Tuning a nanobody against the dioxygenase AlkB

The starting design is a 116-residue nanobody set against the alpha-ketoglutarate-dependent dioxygenase AlkB from Myxococcota. All structures and binding changes here come from computation, not from experiment.

Target sequence: MLHGPVDRKAPRERIQLDAGSWVDVVRGFASDTERTFEWLLRSARWRQNRMIRGGRKVDDPRLDGMLTREQAESEPTLRFTRLVLDARYRVRLMGPALVHYRSGRDSMGLHRDDEMRWLDQTVIAGLAFGATRPFVLQSVRSKERHELLLAGGDLYVMGGRCQADWLHGVPKLEQCGPKISAVWRWTSRRGPPTTPYRERVGN

Starting nanobody: EVQLQASGGGLVQAGGSLRLSCAASRSDLDVLYSGWYRQAPGKQRELVASIDNDDFTYYPDSVKGRFAISRDNAENTVYLQMNSLKPEDTAVYYCNTIYSGRGNFWGQGTQVTVSS

Co-folded model of the target and the binder:
Amino acid sequence: MLHGPVDRKAPRERIQLDAGSWVDVVRGFASDTERTFEWLLRSARWRQNRMIRGGRKVDDPRLDGMLTREQAESEPTLRFTRLVLDARYRVRLMGPALVHYRSGRDSMGLHRDDEMRWLDQTVIAGLAFGATRPFVLQSVRSKERHELLLAGGDLYVMGGRCQADWLHGVPKLEQCGPKISAVWRWTSRRGPPTTPYRERVGN
Amino acid sequence: EVQLQASGGGLVQAGGSLRLSCAASRSDLDVLYSGWYRQAPGKQRELVASIDNDDFTYYPDSVKGRFAISRDNAENTVYLQMNSLKPEDTAVYYCNTIYSGRGNFWGQGTQVTVSS
Repeated sequence: MLHGPVDRKAPRERIQLDAGSWVDVVRGFASDTERTFEWLLRSARWRQNRMIRGGRKVDDPRLDGMLTREQAESEPTLRFTRLVLDARYRVRLMGPALVHYRSGRDSMGLHRDDEMRWLDQTVIAGLAFGATRPFVLQSVRSKERHELLLAGGDLYVMGGRCQADWLHGVPKLEQCGPKISAVWRWTSRRGPPTTPYRERVGN
Repeated sequence: EVQLQASGGGLVQAGGSLRLSCAASRSDLDVLYSGWYRQAPGKQRELVASIDNDDFTYYPDSVKGRFAISRDNAENTVYLQMNSLKPEDTAVYYCNTIYSGRGNFWGQGTQVTVSS
């Protein structure tokens, strides 16, 4: 029987996107994810950020969630995930930042994490809770497209030059239950590791 | 702090209807999402309806077409209209609401019992 909320021995499948960019996928990495999903809803402070489109402020089609460091470390799934990731990728990840997709209407358009796209190496890891949803990667240059169907408990890790050479996103769906993603980040440069992802309102 | 009061449960025959209400104690907070969940004995709590601040709704297949969520911002109340009730809808029903800059709050349950 597993003694913790994560399976450190679950197979890691590497998708080599191109010479410098890769994604690792671990299916079923976390267990009992419905309990953790409810805890995340209850514990995080949620906001719907806004962006400028066509001269108007428009609500993002998703919620951003913030946990204190103490909260994140008190939740065993989040704590052990970070510890496994730090050890496996030999980095010190910051986070997690939380994203809540309330339904299939919520989404994240194809993008690169702006503060990281100028860097030669990054590690971005996500752990899924709740509904199964596609995670899309698309090459900036070739438009080659990969779709990862991520169920609750599945872990992905984008590495190498993914933020320089690939876009990623979570597309809208006609029908989908709620999902939360917990996201940890590291870059080869010292960044603002204690600062959550910034709003894009009023660029 | 914010309190949510769920009401409207009761005993109803199969095929009948009930309307649940979830009233918030405060009117000054920005609502981002409201949902209705249910929990039958020995089962996990499950979402049966949700509505976001743009009035998009979600229903799982088990209740789609029979349940309708709505809200009245002037009354700080979220409703669940339940039609064509079945014995398998028997459960304690809970509402929750996410407020911007705060978090997720839950009401106490209201029992719904559907007799055959």

Residues are numbered sequentially along each chain, not by an antibody scheme. The binder's CDR3 lies along a target strand and helix: I98 rests against target W46 and L63, the G101 backbone hydrogen-bonds to R45 and W46, and N104 meets L41 and R42. Binder L32 and Y33 in CDR1, with D52 and N53 in CDR2, gather around the target's loop residue R102. Binder F56, Y58 and L47 cover target R105 and C176 to P178.

Each round mutates the incumbent, the best design so far, and is judged against it.

1. Binder N104, in CDR3, lies against the target's helical L41 and R42. Would N104→L likely compromise the binder's hold? Prediction: unlikely; the hold would probably tighten greatly. The leucine contacts target L41 and forms a backbone hydrogen bond with it, while the R42 contact goes. Binder R102 gains a backbone bond with target W46, and binder W106 a hydrogen bond to target E38. A nonpolar side chain probably suits L41 better than an amide does, helping the whole loop settle. This variant becomes the incumbent.

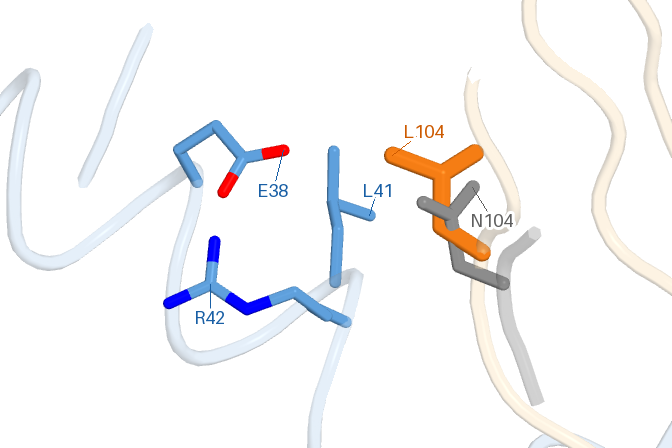
N104→L beside target E38, L41 and R42, with the old side chain gray, the new one orange and target residues blue. Each close-up shows one of several predicted models, with close polar atoms joined by dashes; the discussion ignores those that don't recur across predictions.

2. Binder D52, in CDR2, touches target R102 and sits near the like charge of target D106. Is D52→I a neutral change for binding? Prediction: no, it is strongly detrimental. The variant finds no reliable placement, so its contacts cannot be read. The aspartate's charge may matter more beside the target's arginine than any repulsion from D106, or the branched isoleucine may fit poorly.

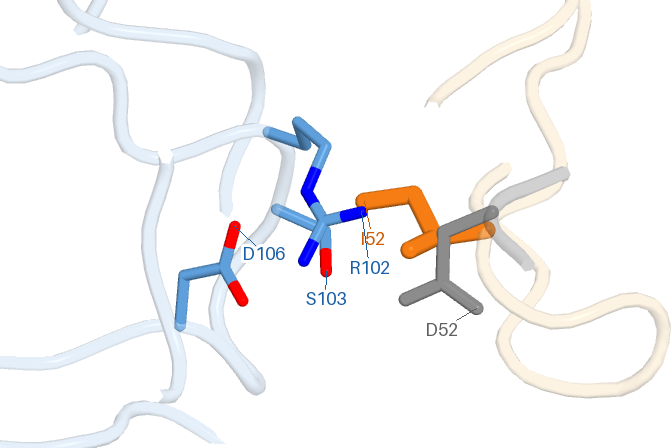
D52→I laid onto the earlier design's pose, with target R102, S103 and D106.

3. The binder's own R102, in CDR3, pairs its backbone with that of target W46. Does R102→P improve binding? Prediction: no, it is a large regression. The proline makes no lasting contact, and binder L104 loses its backbone bond to target L41, though it now touches R42. Proline lacks an amide hydrogen and restricts the backbone, which plausibly disrupts pairing with the target's strand.

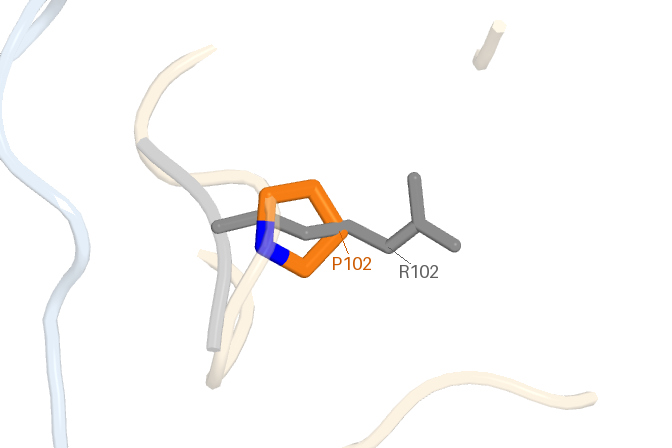
R102→P in the binder, with no target residue near enough to be drawn.

4. Binder G101, in CDR3, hydrogen-bonds through its backbone to target R45 and W46. Would G101→A likely weaken the hold? Prediction: yes, and severely. The W46 bond survives, but the R45 bond goes, as does one between binder Q44 and target E34; binder L104 picks up target R42. The added methyl may nudge the loop off its best position while offering nothing in return.

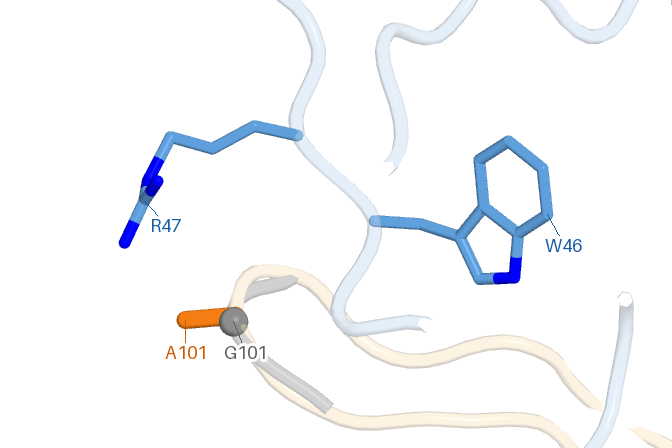
G101→A with target W46 and R47.

5. Binder G103, also in CDR3, only brushes target L41, R42, A44 and W46. Is G103→Y neutral for binding? Prediction: no, it is very harmful. The nanobody adopts a different pose, with the tyrosine against target G65 and M66 and hydrogen-bonded to their backbone. The original site probably has no room for the ring.

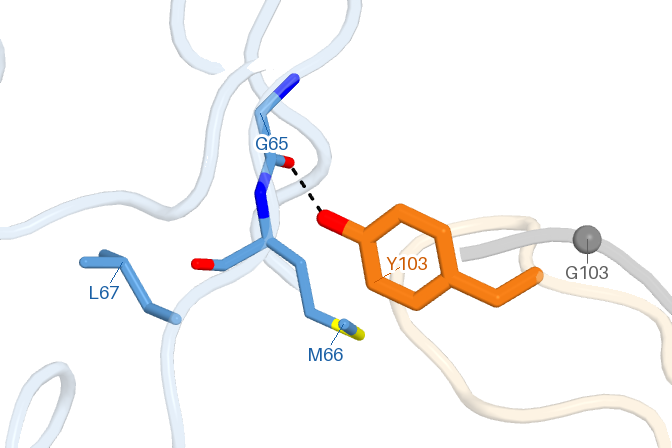
G103→Y with target G65, M66 and L67, the old binder laid onto the new pose.

6. The same glycine sits lightly between the target's helix and strand, near L41 and W46. Does G103→I represent an improvement? Prediction: no, binding falls sharply. No dependable pose emerges. With both tyrosine and isoleucine faring badly, the glycine's faint contacts probably signal a tight space or a special backbone shape, rather than a cavity to fill.

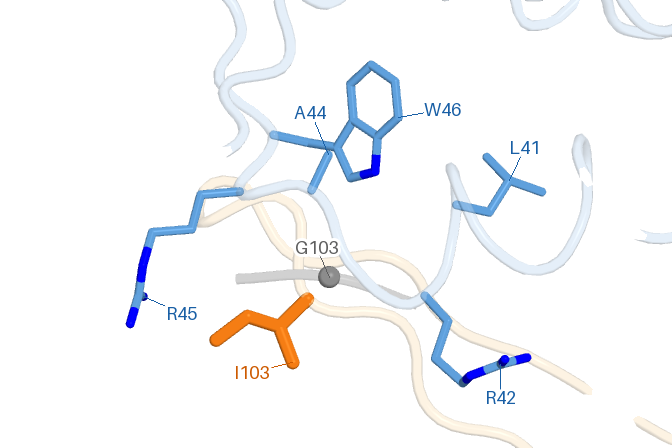
G103→I laid onto the earlier design's pose, with target L41, R42, A44, R45 and W46.

7. Binder R102 reaches target W46 through its backbone alone. Would R102→W likely compromise the hold? Prediction: yes, badly. The model cannot place this variant with confidence. Tryptophan keeps the amide hydrogen that proline lacks, so that hydrogen cannot be the whole story at this position. The contacts do not explain why arginine is preferred.

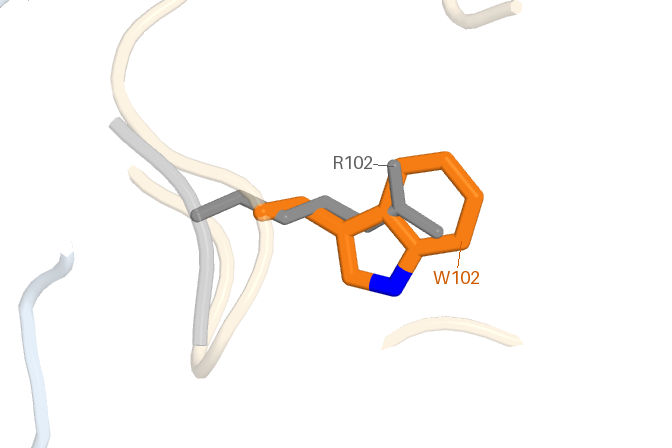
Binder R102→W laid onto the earlier design's pose, with no target residue near enough to be drawn.

8. Binder G101 holds target R45 and W46 by its backbone. Is G101→D a neutral change? Prediction: yes, roughly neutral. The aspartate keeps those bonds and adds a salt bridge to target R47, so glycine is not essential here. The bridge may repay a cost of adding a side chain that alanine cannot offset. The bond from binder Q44 to target E34 is lost here too, so its loss is unlikely to explain the alanine result. The incumbent stays.

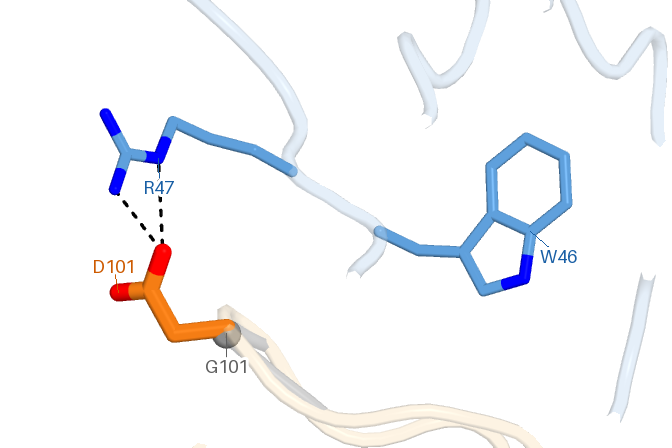
G101→D with target W46 and R47.

9. Binder F105, at the end of CDR3, has no stable contact with the target. Does F105→L improve binding? Prediction: yes, a clear improvement. The leucine makes no stable contact either, and binder L32 loses a contact with target W46. The contacts do not account for the gain, which may arise indirectly from how CDR3 sits on the nanobody. The new incumbent carries N104→L + F105→L.

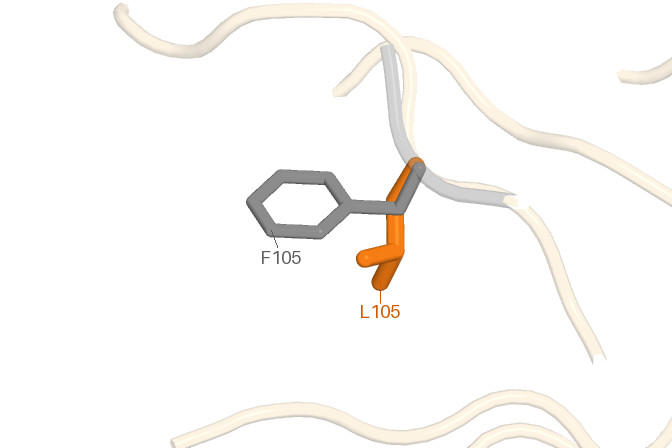
F105→L, with no target residue near enough to be drawn.

10. Binder D54, in CDR2, forms a salt bridge with target R105 but lies near the negative target D59. Would D54→W likely loosen the hold? Prediction: yes, clearly so. The tryptophan leans on target D59 and P61 and leaves R105. The salt bridge appears to be worth more than the new surface contact and the relief of repulsion together.

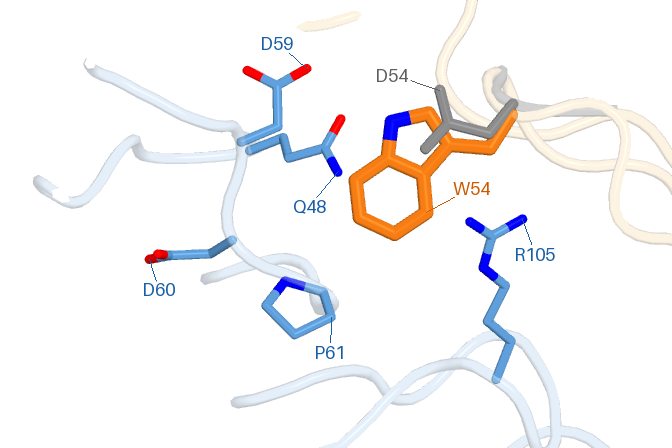
D54→W with target Q48, D59, D60, P61 and R105.

11. Binder F56, in CDR2, rests against target S103 and R105. Is F56→Y neutral as far as binding goes? Prediction: yes, about neutral. The ring keeps those contacts, and the tyrosine adds a hydrogen bond to the backbone of target E174. That bond may only replace one the hydroxyl would make with water. The incumbent keeps its phenylalanine.

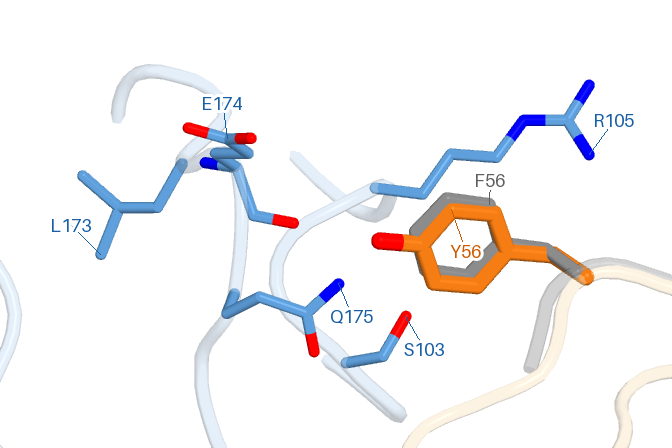
F56→Y with target S103, R105, L173, E174 and Q175.

12. Binder Y99, in CDR3, just grazes target W46. Does Y99→H represent an improvement? Prediction: no; binding is neither much better nor much worse. Histidine grazes W46 in the same way, suggesting that this side chain contributes little to the interface. The mutation is not carried forward.

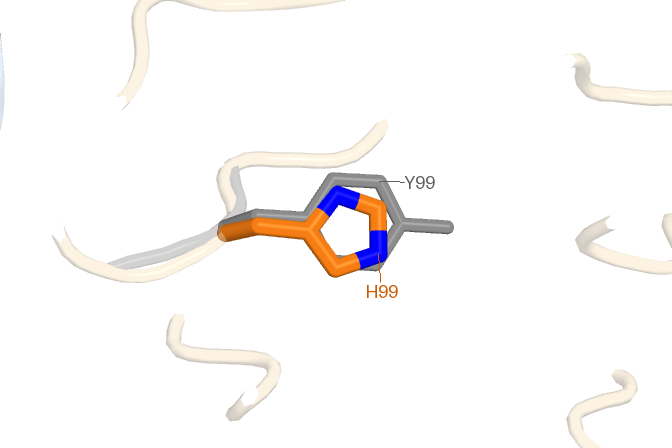
Y99→H, with no target residue near enough to be drawn.

13. Binder N53, in CDR2, hydrogen-bonds to target Q48 and R102. Would N53→R likely compromise the hold? Prediction: yes, heavily. The arginine keeps a bond to Q48 and gains a salt bridge with target D59, but loses target R102. A short, neutral amide seems suited to linking Q48 and R102, whereas a long, positive side chain is a poor neighbor for the target's arginine.

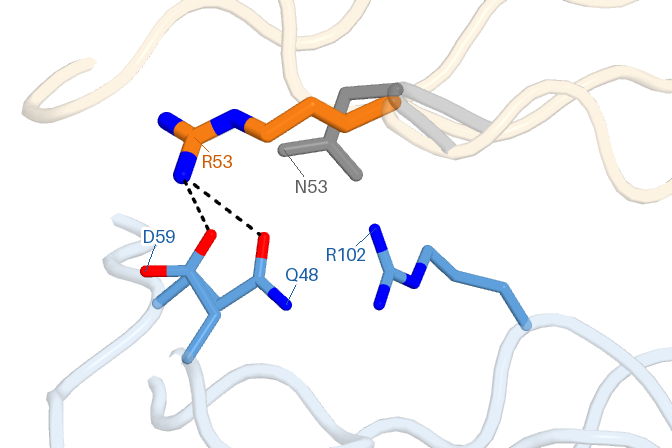
N53→R with target Q48, D59 and R102.

14. The ring of binder F56 covers target S103 and R105. Is F56→L a neutral change? Prediction: no, it is strongly detrimental. Leucine still reaches R105 but no longer S103. Since tyrosine is tolerated, the site probably wants a flat aromatic ring, which can span both residues and lie against an arginine; hydrophobicity alone seems insufficient.

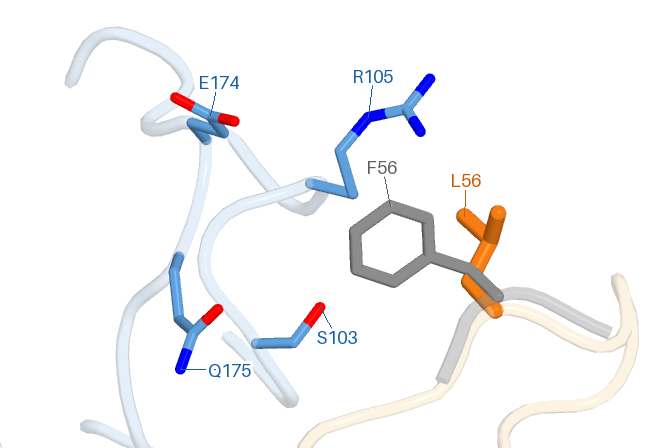
F56→L with target S103, R105, E174 and Q175.

15. Binder L32, in CDR1, nestles against target R47 and L63, and its backbone hydrogen-bonds to target R102. Does L32→T improve binding? Prediction: no, it is a major regression. Threonine keeps L63 and the backbone bond but trades R47 for Q48. Binder D52 loses target R102, while binder R102 and L104 lose their backbone bonds to target W46 and L41. The larger, nonpolar leucine probably seats the binder so that CDR2 and CDR3 can both engage.

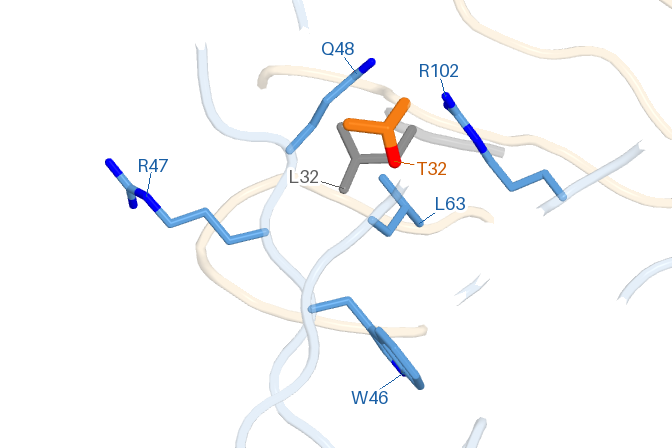
L32→T with target W46, R47, Q48, L63 and R102.

The best design overall is N104→L + F105→L, predicted to bind far better than the start and modelled with a confident interface.

Final nanobody: EVQLQASGGGLVQAGGSLRLSCAASRSDLDVLYSGWYRQAPGKQRELVASIDNDDFTYYPDSVKGRFAISRDNAENTVYLQMNSLKPEDTAVYYCNTIYSGRGLLWGQGTQVTVSS

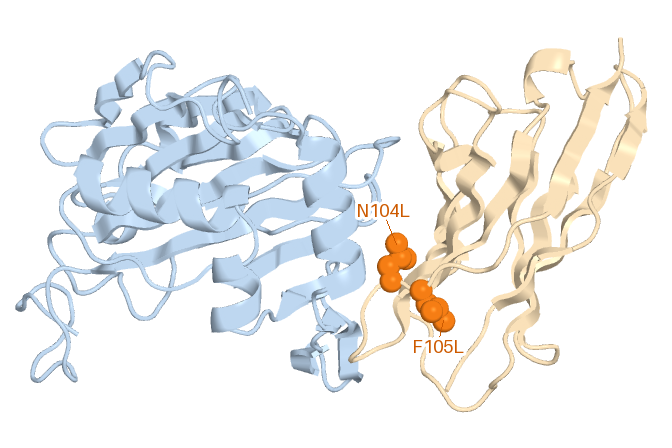
The final complex, with the target pale blue, the binder pale orange and the side chains that differ from the start as orange spheres.

What does this target want from a binder? The predictions favor a CDR3 whose backbone follows the target closely: in the final model, binder G101 and R102 bond to W46, G103 to A44 and L104 to L41. They favor leucine at 104, glycine at 103, arginine at 102, and glycine or aspartate at 101. Leucine also beats phenylalanine at 105 without steady target contact, while 99 accepts tyrosine or histidine.

Elsewhere they favor leucine at binder position 32, against target R47 and L63. Around target R102 and R105, they favor aspartates at binder positions 52 and 54, asparagine at 53 and an aromatic ring at 56. Binder Y33, L47, Y58, I98 and W106 also touch the target, but their alternatives are untested.

The predictions argue against bulk at 103, proline or tryptophan at 102, alanine at 101, threonine at 32, leucine at 56, arginine at 53 and replacing the CDR2 aspartates with hydrophobic residues. An extra hydrogen bond or salt bridge does not by itself bring a predicted gain, especially when it displaces an existing contact.